Target, a YCII-related domain-containing protein: MKFMTLVKSPEPAPIEGPPQALFDAIMRLGAEAEAAGVLVEQGGLLPTGKGALMMVDPKGNISTIDGPFSETKEVIGGYAIYNVASREDILYWSRRFAQLHVDHWPGFAFTIEIRQMFYQAQGEGK

Starting binder, a nanobody: EVQLVESGGGLVQPGGSLRLSCAASGFTFSRYAMSWVRQAPGKGLEWIGVIFDDGSTEYNPSLKSLVTISRDNSKNTLYLQMNSLRAEDTATYYCARIHPFFVMFFRTGMDIWGQGTTVTVSS

The predicted pose of the binder on its target:
């Protein structure tokens, strides 16, 4: 089963950024997930000022708004793709990721959106 | 081993110019956002700017007119050009790699730091 996780947080970032202990802990968790064969991909997203919103209205008009995304409360800052045996497995890995922020970056609020992927062009069974 | 090594620091007269270099090794330099940060004696860290993997830059607004960040991916080297230097620009200058998962936090999301190179601006 493949899942996409989307890490959502406020923009602009807090004045005090991620502490070094959090970086070290996330690196170790990522290495563990990779060794277990469950981590397909992970990455960060650039600030929304490098992005855009392309919108289609009900009349079929297409418009583009360059970032930053000033009207959104939280933005996607990071993602991962997991290949796991069950929904319980992705909740386990996601909880461990969240707990590292609780342990090393107390007070930072964020959301992990966890979505099962339906279509897999070439990675099926990985 | 992941390493960042700054060079090009030294003594410079007020109004002078200086180019700092940061040699990167142990990682795919072209795939990372990179940053410069400085620390004046007895002061906290001051973010200078970032250069992203596509070569685009963001600067601390207070320094934007004084600095230019560039990169040469073929040489795994980050550069900081400083012009019209003043006594208050005396600091240790660090290059840093932005953590790829936290690139949205590019002002504070540095996971690897160089040892620094010292710039002294003195008349």

Residues are numbered sequentially along each chain, without an antibody scheme. The target site includes a helical face around F23, strands around G44 and V75, and loops bearing P18 and W105. The binder meets it mainly through CDR3, while CDR2 lies by target L46, P47 and K50. All structures and binding effects here are computed predictions, not experimental findings. Each mutant is compared with the baseline, the best design so far.

## Mutant 1: M104L, G109I

In CDR3, M104 rests on target E11, V75 and G77, while G109 grazes target P18 and F23. The mutant is predicted to lose much of its affinity and has no reliable pose. Either branched side chain may fit poorly, but their effects cannot be separated.

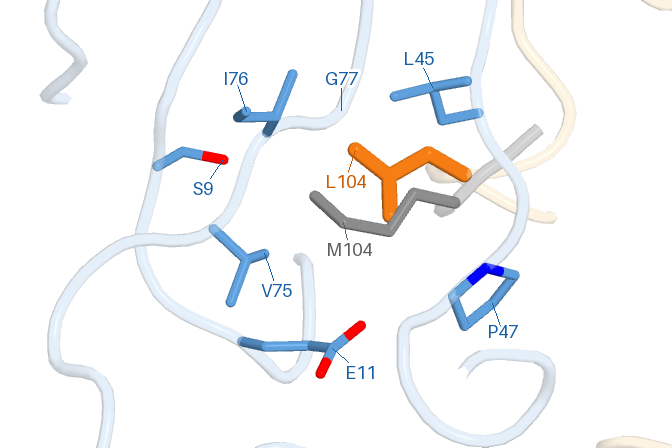
M104L near target E11, V75 and G77, with the old side chain gray, the new one orange and target residues blue. Dashes in these pictures mark polar contacts in a single prediction; the text goes by what most predictions agree on, which may be fewer bonds.

## Mutant 2: F105G, D111E

Binder F105 nestles among target A13, P14, P18, W105 and F108. Binder D111 touches target F23 and has a backbone hydrogen bond to Q20. In the model, this looks like a far worse binder, with no dependable placement. Removing the ring probably empties a hydrophobic patch, though D111E may contribute.

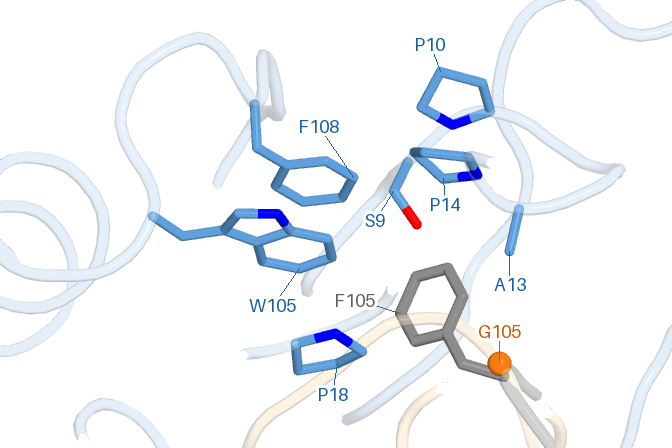
F105G, laid onto the baseline pose, near target P18, W105 and F108.

## Mutant 3: F102Y

In CDR3, F102 lies against target P18, F23 and I26. With F102Y introduced, predicted affinity rises, and this becomes the baseline. Tyrosine contacts target P18, L22 and F23 and hydrogen-bonds to H101. Its hydroxyl likely adds a polar anchor while the ring preserves the packing.

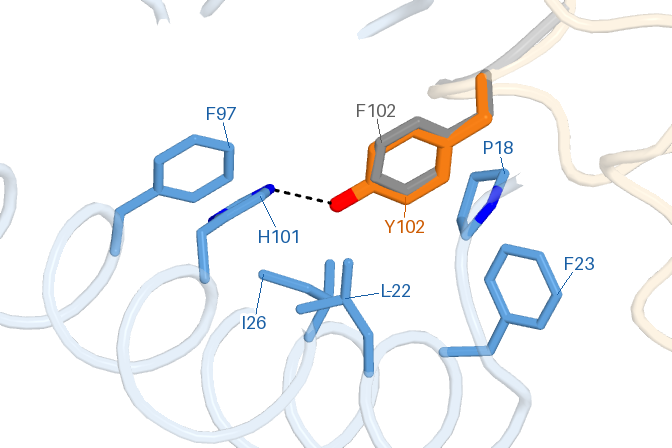
F102Y beside target P18, L22, F23, I26 and H101.

## Mutant 4: Y102M, F105W, G109V

Binder Y102 bonds to target H101, F105 sits against the target loops, and G109 skims target P18 and F23. According to the model, these mutations sharply decrease binding, leaving no trustworthy pose. A lost hydrogen bond and crowding by larger residues are both plausible causes.

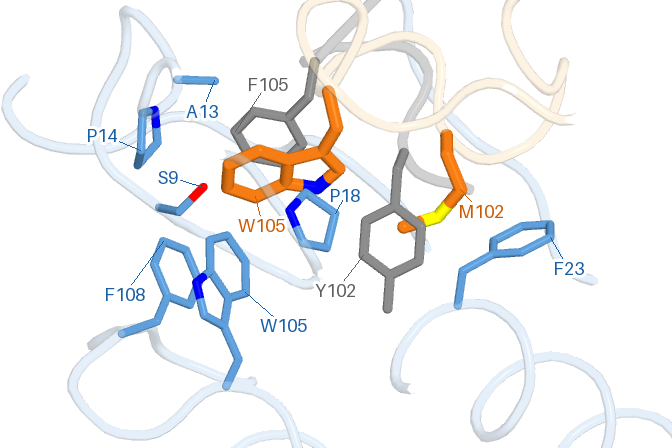
F105W and Y102M near target P18, F23, W105 and F108.

## Mutant 5: V103I

In CDR3, V103 lies along target G44, L45 and L46. The mutant is expected to keep about the baseline's affinity and is not carried forward. Isoleucine touches the same residues, so its extra carbon apparently adds little.

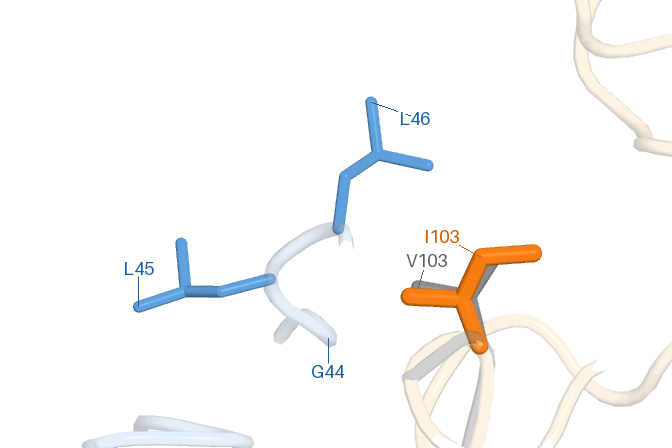
V103I beside target G44, L45 and L46.

## Mutant 6: E58Q

E58, in CDR2, makes no lasting target contact. The modelled mutant looks neither better nor worse, and the baseline stands. Glutamine also stays unengaged, suggesting that this charge matters little. Elsewhere, binder Y102 loses contact with target L22.

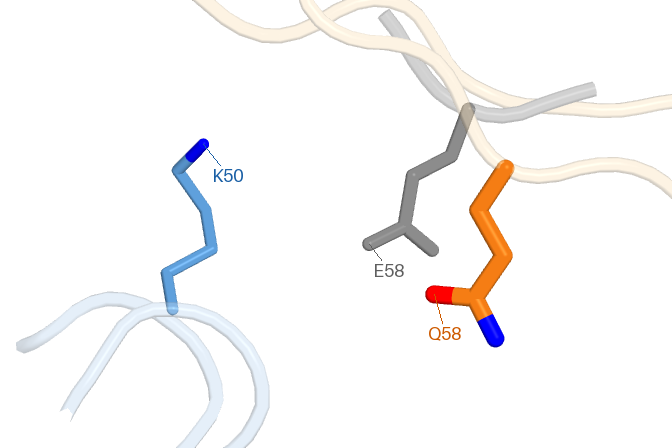
E58Q shown with target K50.

## Mutant 7: F105E

Binder F105 occupies the patch around target P18, W105 and F108. With F105E introduced, predicted affinity falls, and the binder cannot be placed reliably. A carboxylate is probably costly to bury among prolines and aromatic rings.

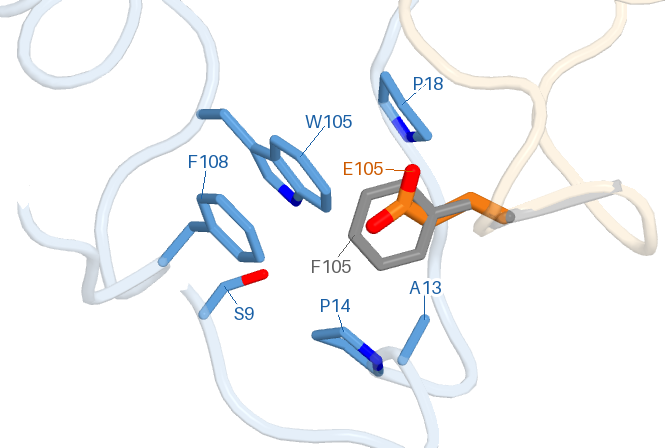
F105E near target A13, P14, P18, W105 and F108.

## Mutant 8: A33L, G109A

A33, in CDR1, has no stable target contact, and binder G109 only brushes target P18 and F23. According to the model, the pair increases binding, and both mutations enter the baseline. L33 reaches target L46, and A109 settles against target P18 and F23, while binder F105 loses its P18 contact. Either new side chain may help by filling a small hydrophobic gap.

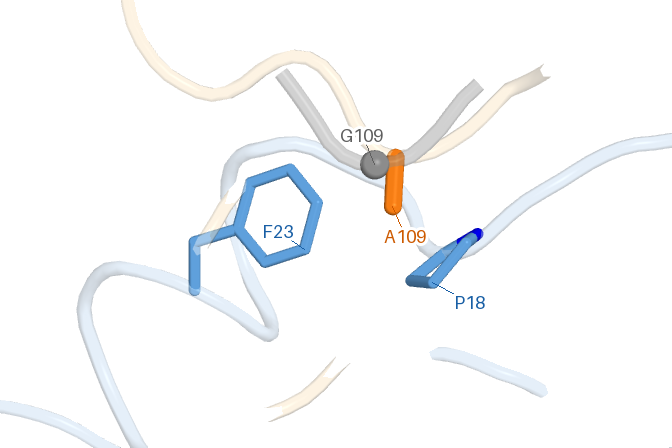
G109A beside target P18 and F23.

## Mutant 9: F101S

In CDR3, F101 contacts target V7, G43, G78 and F97. The mutant is predicted to lose affinity. Serine only grazes target G44 and G77, and is probably too small and polar to cover this surface.

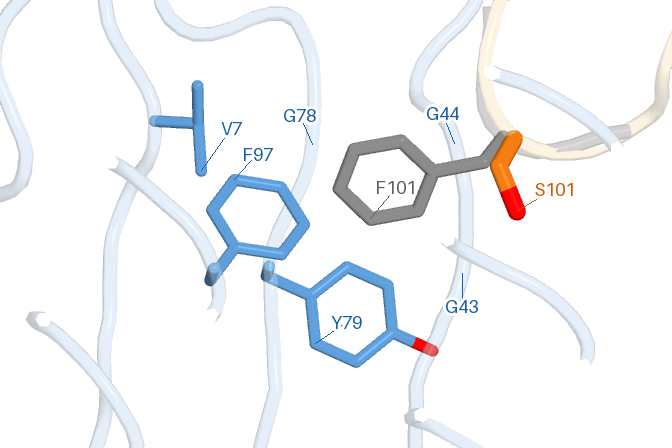
F101S near target V7, G43, G78 and F97.

## Mutant 10: F101S, Y102D, M104S

Binder F101 and M104 cover the target strands, and Y102 engages target P18, F23 and H101. In the prediction, this looks like a much worse binder, lacking a credible pose. F101S is already unfavorable alone, and the other mutations likely strip away more nonpolar contact.

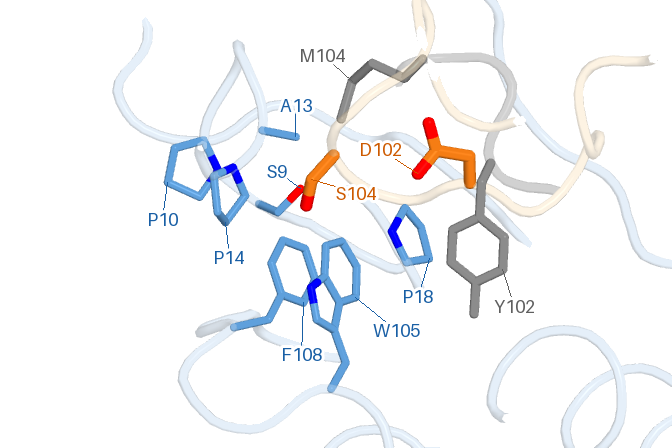
M104S and Y102D, laid onto the baseline pose, with target P18, W105 and F108.

## Mutant 11: D54S

In the baseline, CDR2 residue D54 forms a salt bridge with target K50. With D54S introduced, computed affinity holds roughly steady, and D54 stays. Serine makes no persistent contact, so the bridge seems to be worth little, perhaps because water competes for the charges.

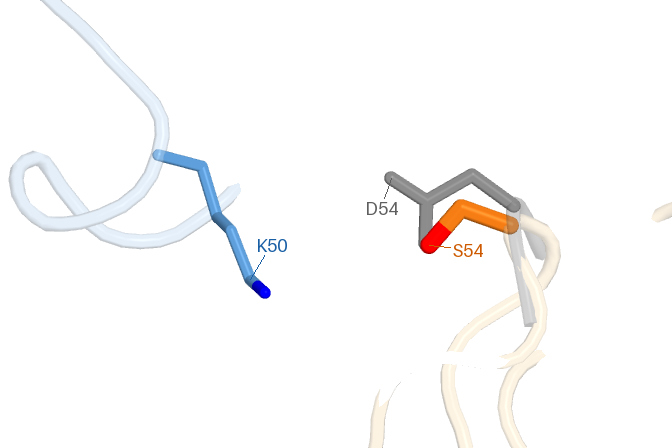
D54S shown with target K50.

## Mutant 12: F52Q, A109F

F52, in CDR2, leans on target L46, P47 and K50, and binder A109 on target P18 and F23. According to the model, the pair greatly decreases binding, and no clear pose emerges. Phenylalanine may overfill the space at 109, while glutamine may give up useful packing at 52.

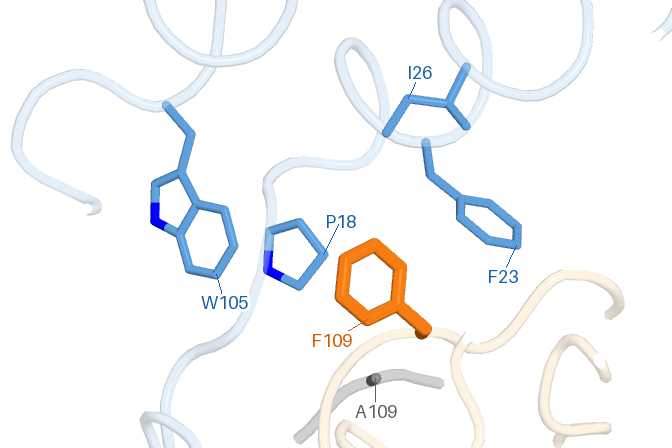
A109F near target P18, F23, I26 and W105.

## Mutant 13: H99L

In CDR3, H99 sits against target F23. The mutant is expected to lose a great deal of affinity. Yet leucine still touches F23, and binder T108 gains a hydrogen bond to the backbone of target G17. The contacts do not explain this loss.

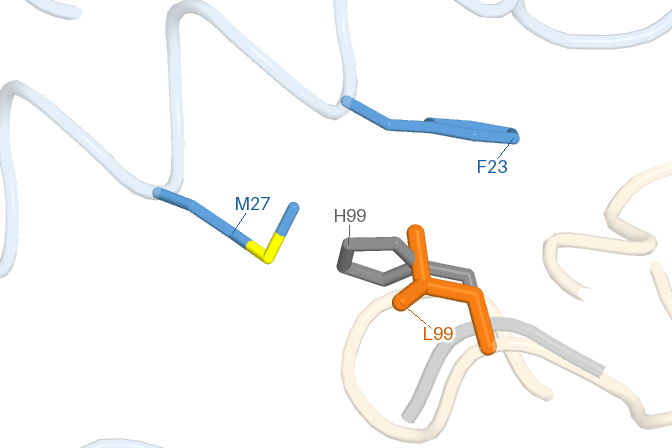
H99L beside target F23 and M27.

## Mutant 14: F52D, Y102N, M104Q

Binder F52 covers target L46, P47 and K50, Y102 meets target P18, F23 and H101, and M104 meets target E11, V75 and G77. The modelled mutant looks like a far worse binder, with no convincing placement. Making all these side chains more polar probably sacrifices hydrophobic burial, though no single mutation can be blamed.

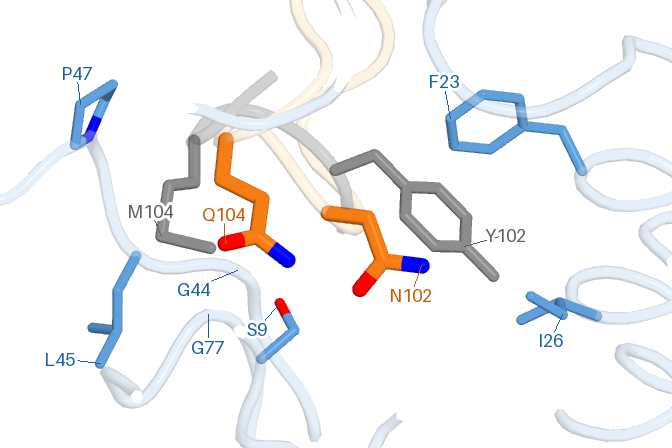
M104Q and Y102N near target F23, I26, L45 and G77.

## Mutant 15: F105V

Binder F105 now contacts target A13, W105 and F108. With F105V introduced, predicted affinity falls steeply. Valine touches target A13 and P18 but misses the aromatic residues, while binder T108 picks up target E16. Hydrophobicity alone seems insufficient here without the reach of a ring.

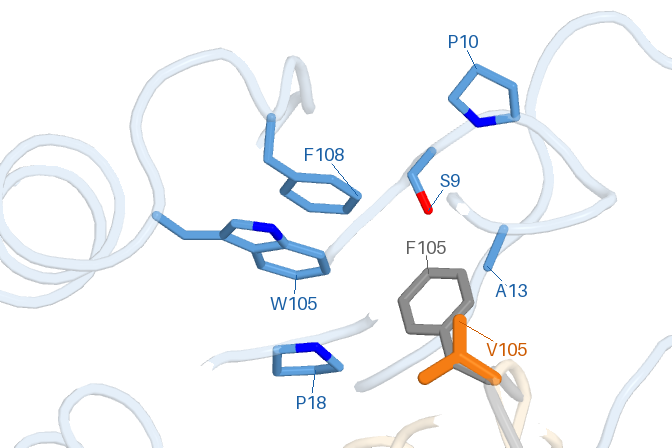
F105V near target A13, P18, W105 and F108.

## Mutant 16: Y102A, A109T

Binder Y102 and A109 both rest on target P18 and F23, and the tyrosine also bonds to target H101. According to the model, the mutations strongly decrease binding, and the pose is uncertain. Losing the ring and its hydroxyl is a likely cause, although threonine may also fit poorly.

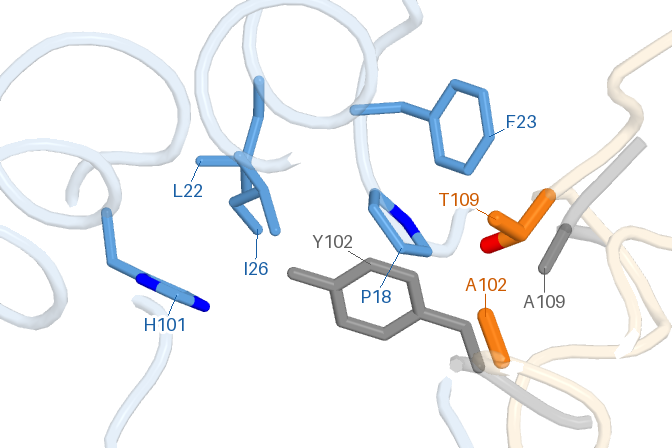
Y102A and A109T near target P18, F23 and H101.

## Mutant 17: P100S

In CDR3, P100 shares a main-chain hydrogen bond with target G44. The mutant is predicted to keep roughly the same affinity, so proline stays. Serine retains the bond, presumably because it involves only backbone atoms.

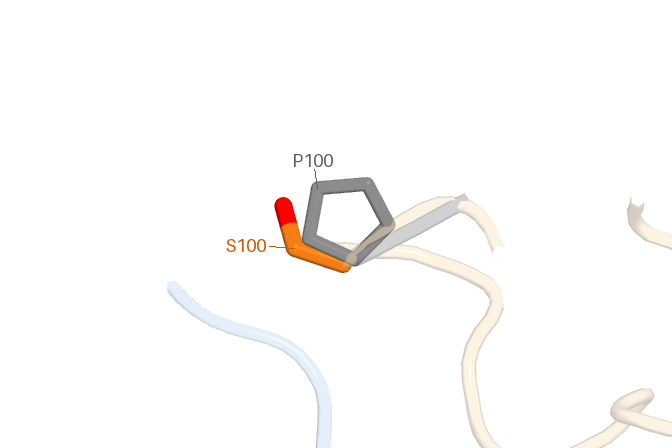
P100S, with no target residue near enough to be drawn.

## Mutant 18: F52M, S56D, F101L

Binder F52 contacts target L46, P47 and K50, S56 hydrogen-bonds to that lysine, and F101 covers target V7, G43, G78 and F97. In the model, this looks like a better binder, and all three mutations are kept.

D56 forms a salt bridge with target K50, M52 only skims target L46 and K50, and L101 lies on target Q42 and G43. Binder M104 gains a main-chain hydrogen bond with target L45, while binder L33 leaves target L46. The charge pair and added backbone pairing may outweigh the lost packing, but no mutation earns the credit alone.

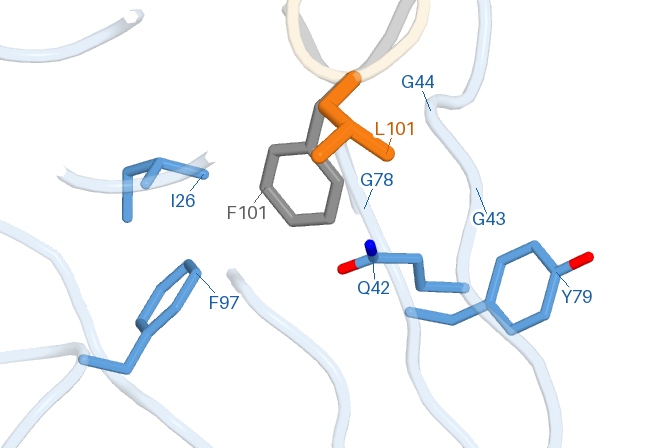
F101L near target Q42, G43, G78 and F97.

## The resulting design

Mutant 18 is the best overall, carrying A33L, F52M, S56D, F101L, F102Y and G109A. It is predicted to bind far better than the start, with moderate confidence in its interface.

Final sequence: EVQLVESGGGLVQPGGSLRLSCAASGFTFSRYLMSWVRQAPGKGLEWIGVIMDDGDTEYNPSLKSLVTISRDNSKNTLYLQMNSLRAEDTATYYCARIHPLYVMFFRTAMDIWGQGTTVTVSS

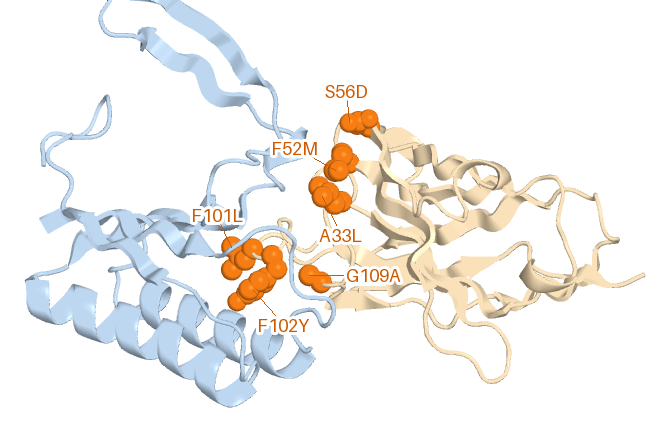
The whole final complex, with the target pale blue, the binder pale orange and side chains that differ from the start as orange spheres.

The predictions favor a largely hydrophobic CDR3 with a few polar anchors. Tyrosine at binder position 102 has the clearest support, packing by target F23 while bonding to H101. Position 105 prefers phenylalanine against the target's aromatic loop residues, and 99 prefers histidine to leucine. Along the target strands, the favored pattern is leucine or phenylalanine at 101, valine or isoleucine at 103 and methionine at 104, with backbone bonds from 100 and 104. Alanine at 109 and aspartate at 56, facing target K50, also appear favorable, though these positions, like 104, are varied only in combinations.

The predictions disfavor serine at 101 and valine or glutamate at 105. With less certainty about individual causes, they also argue against removing the ring at 102, making 104 polar, or placing anything larger than alanine at 109.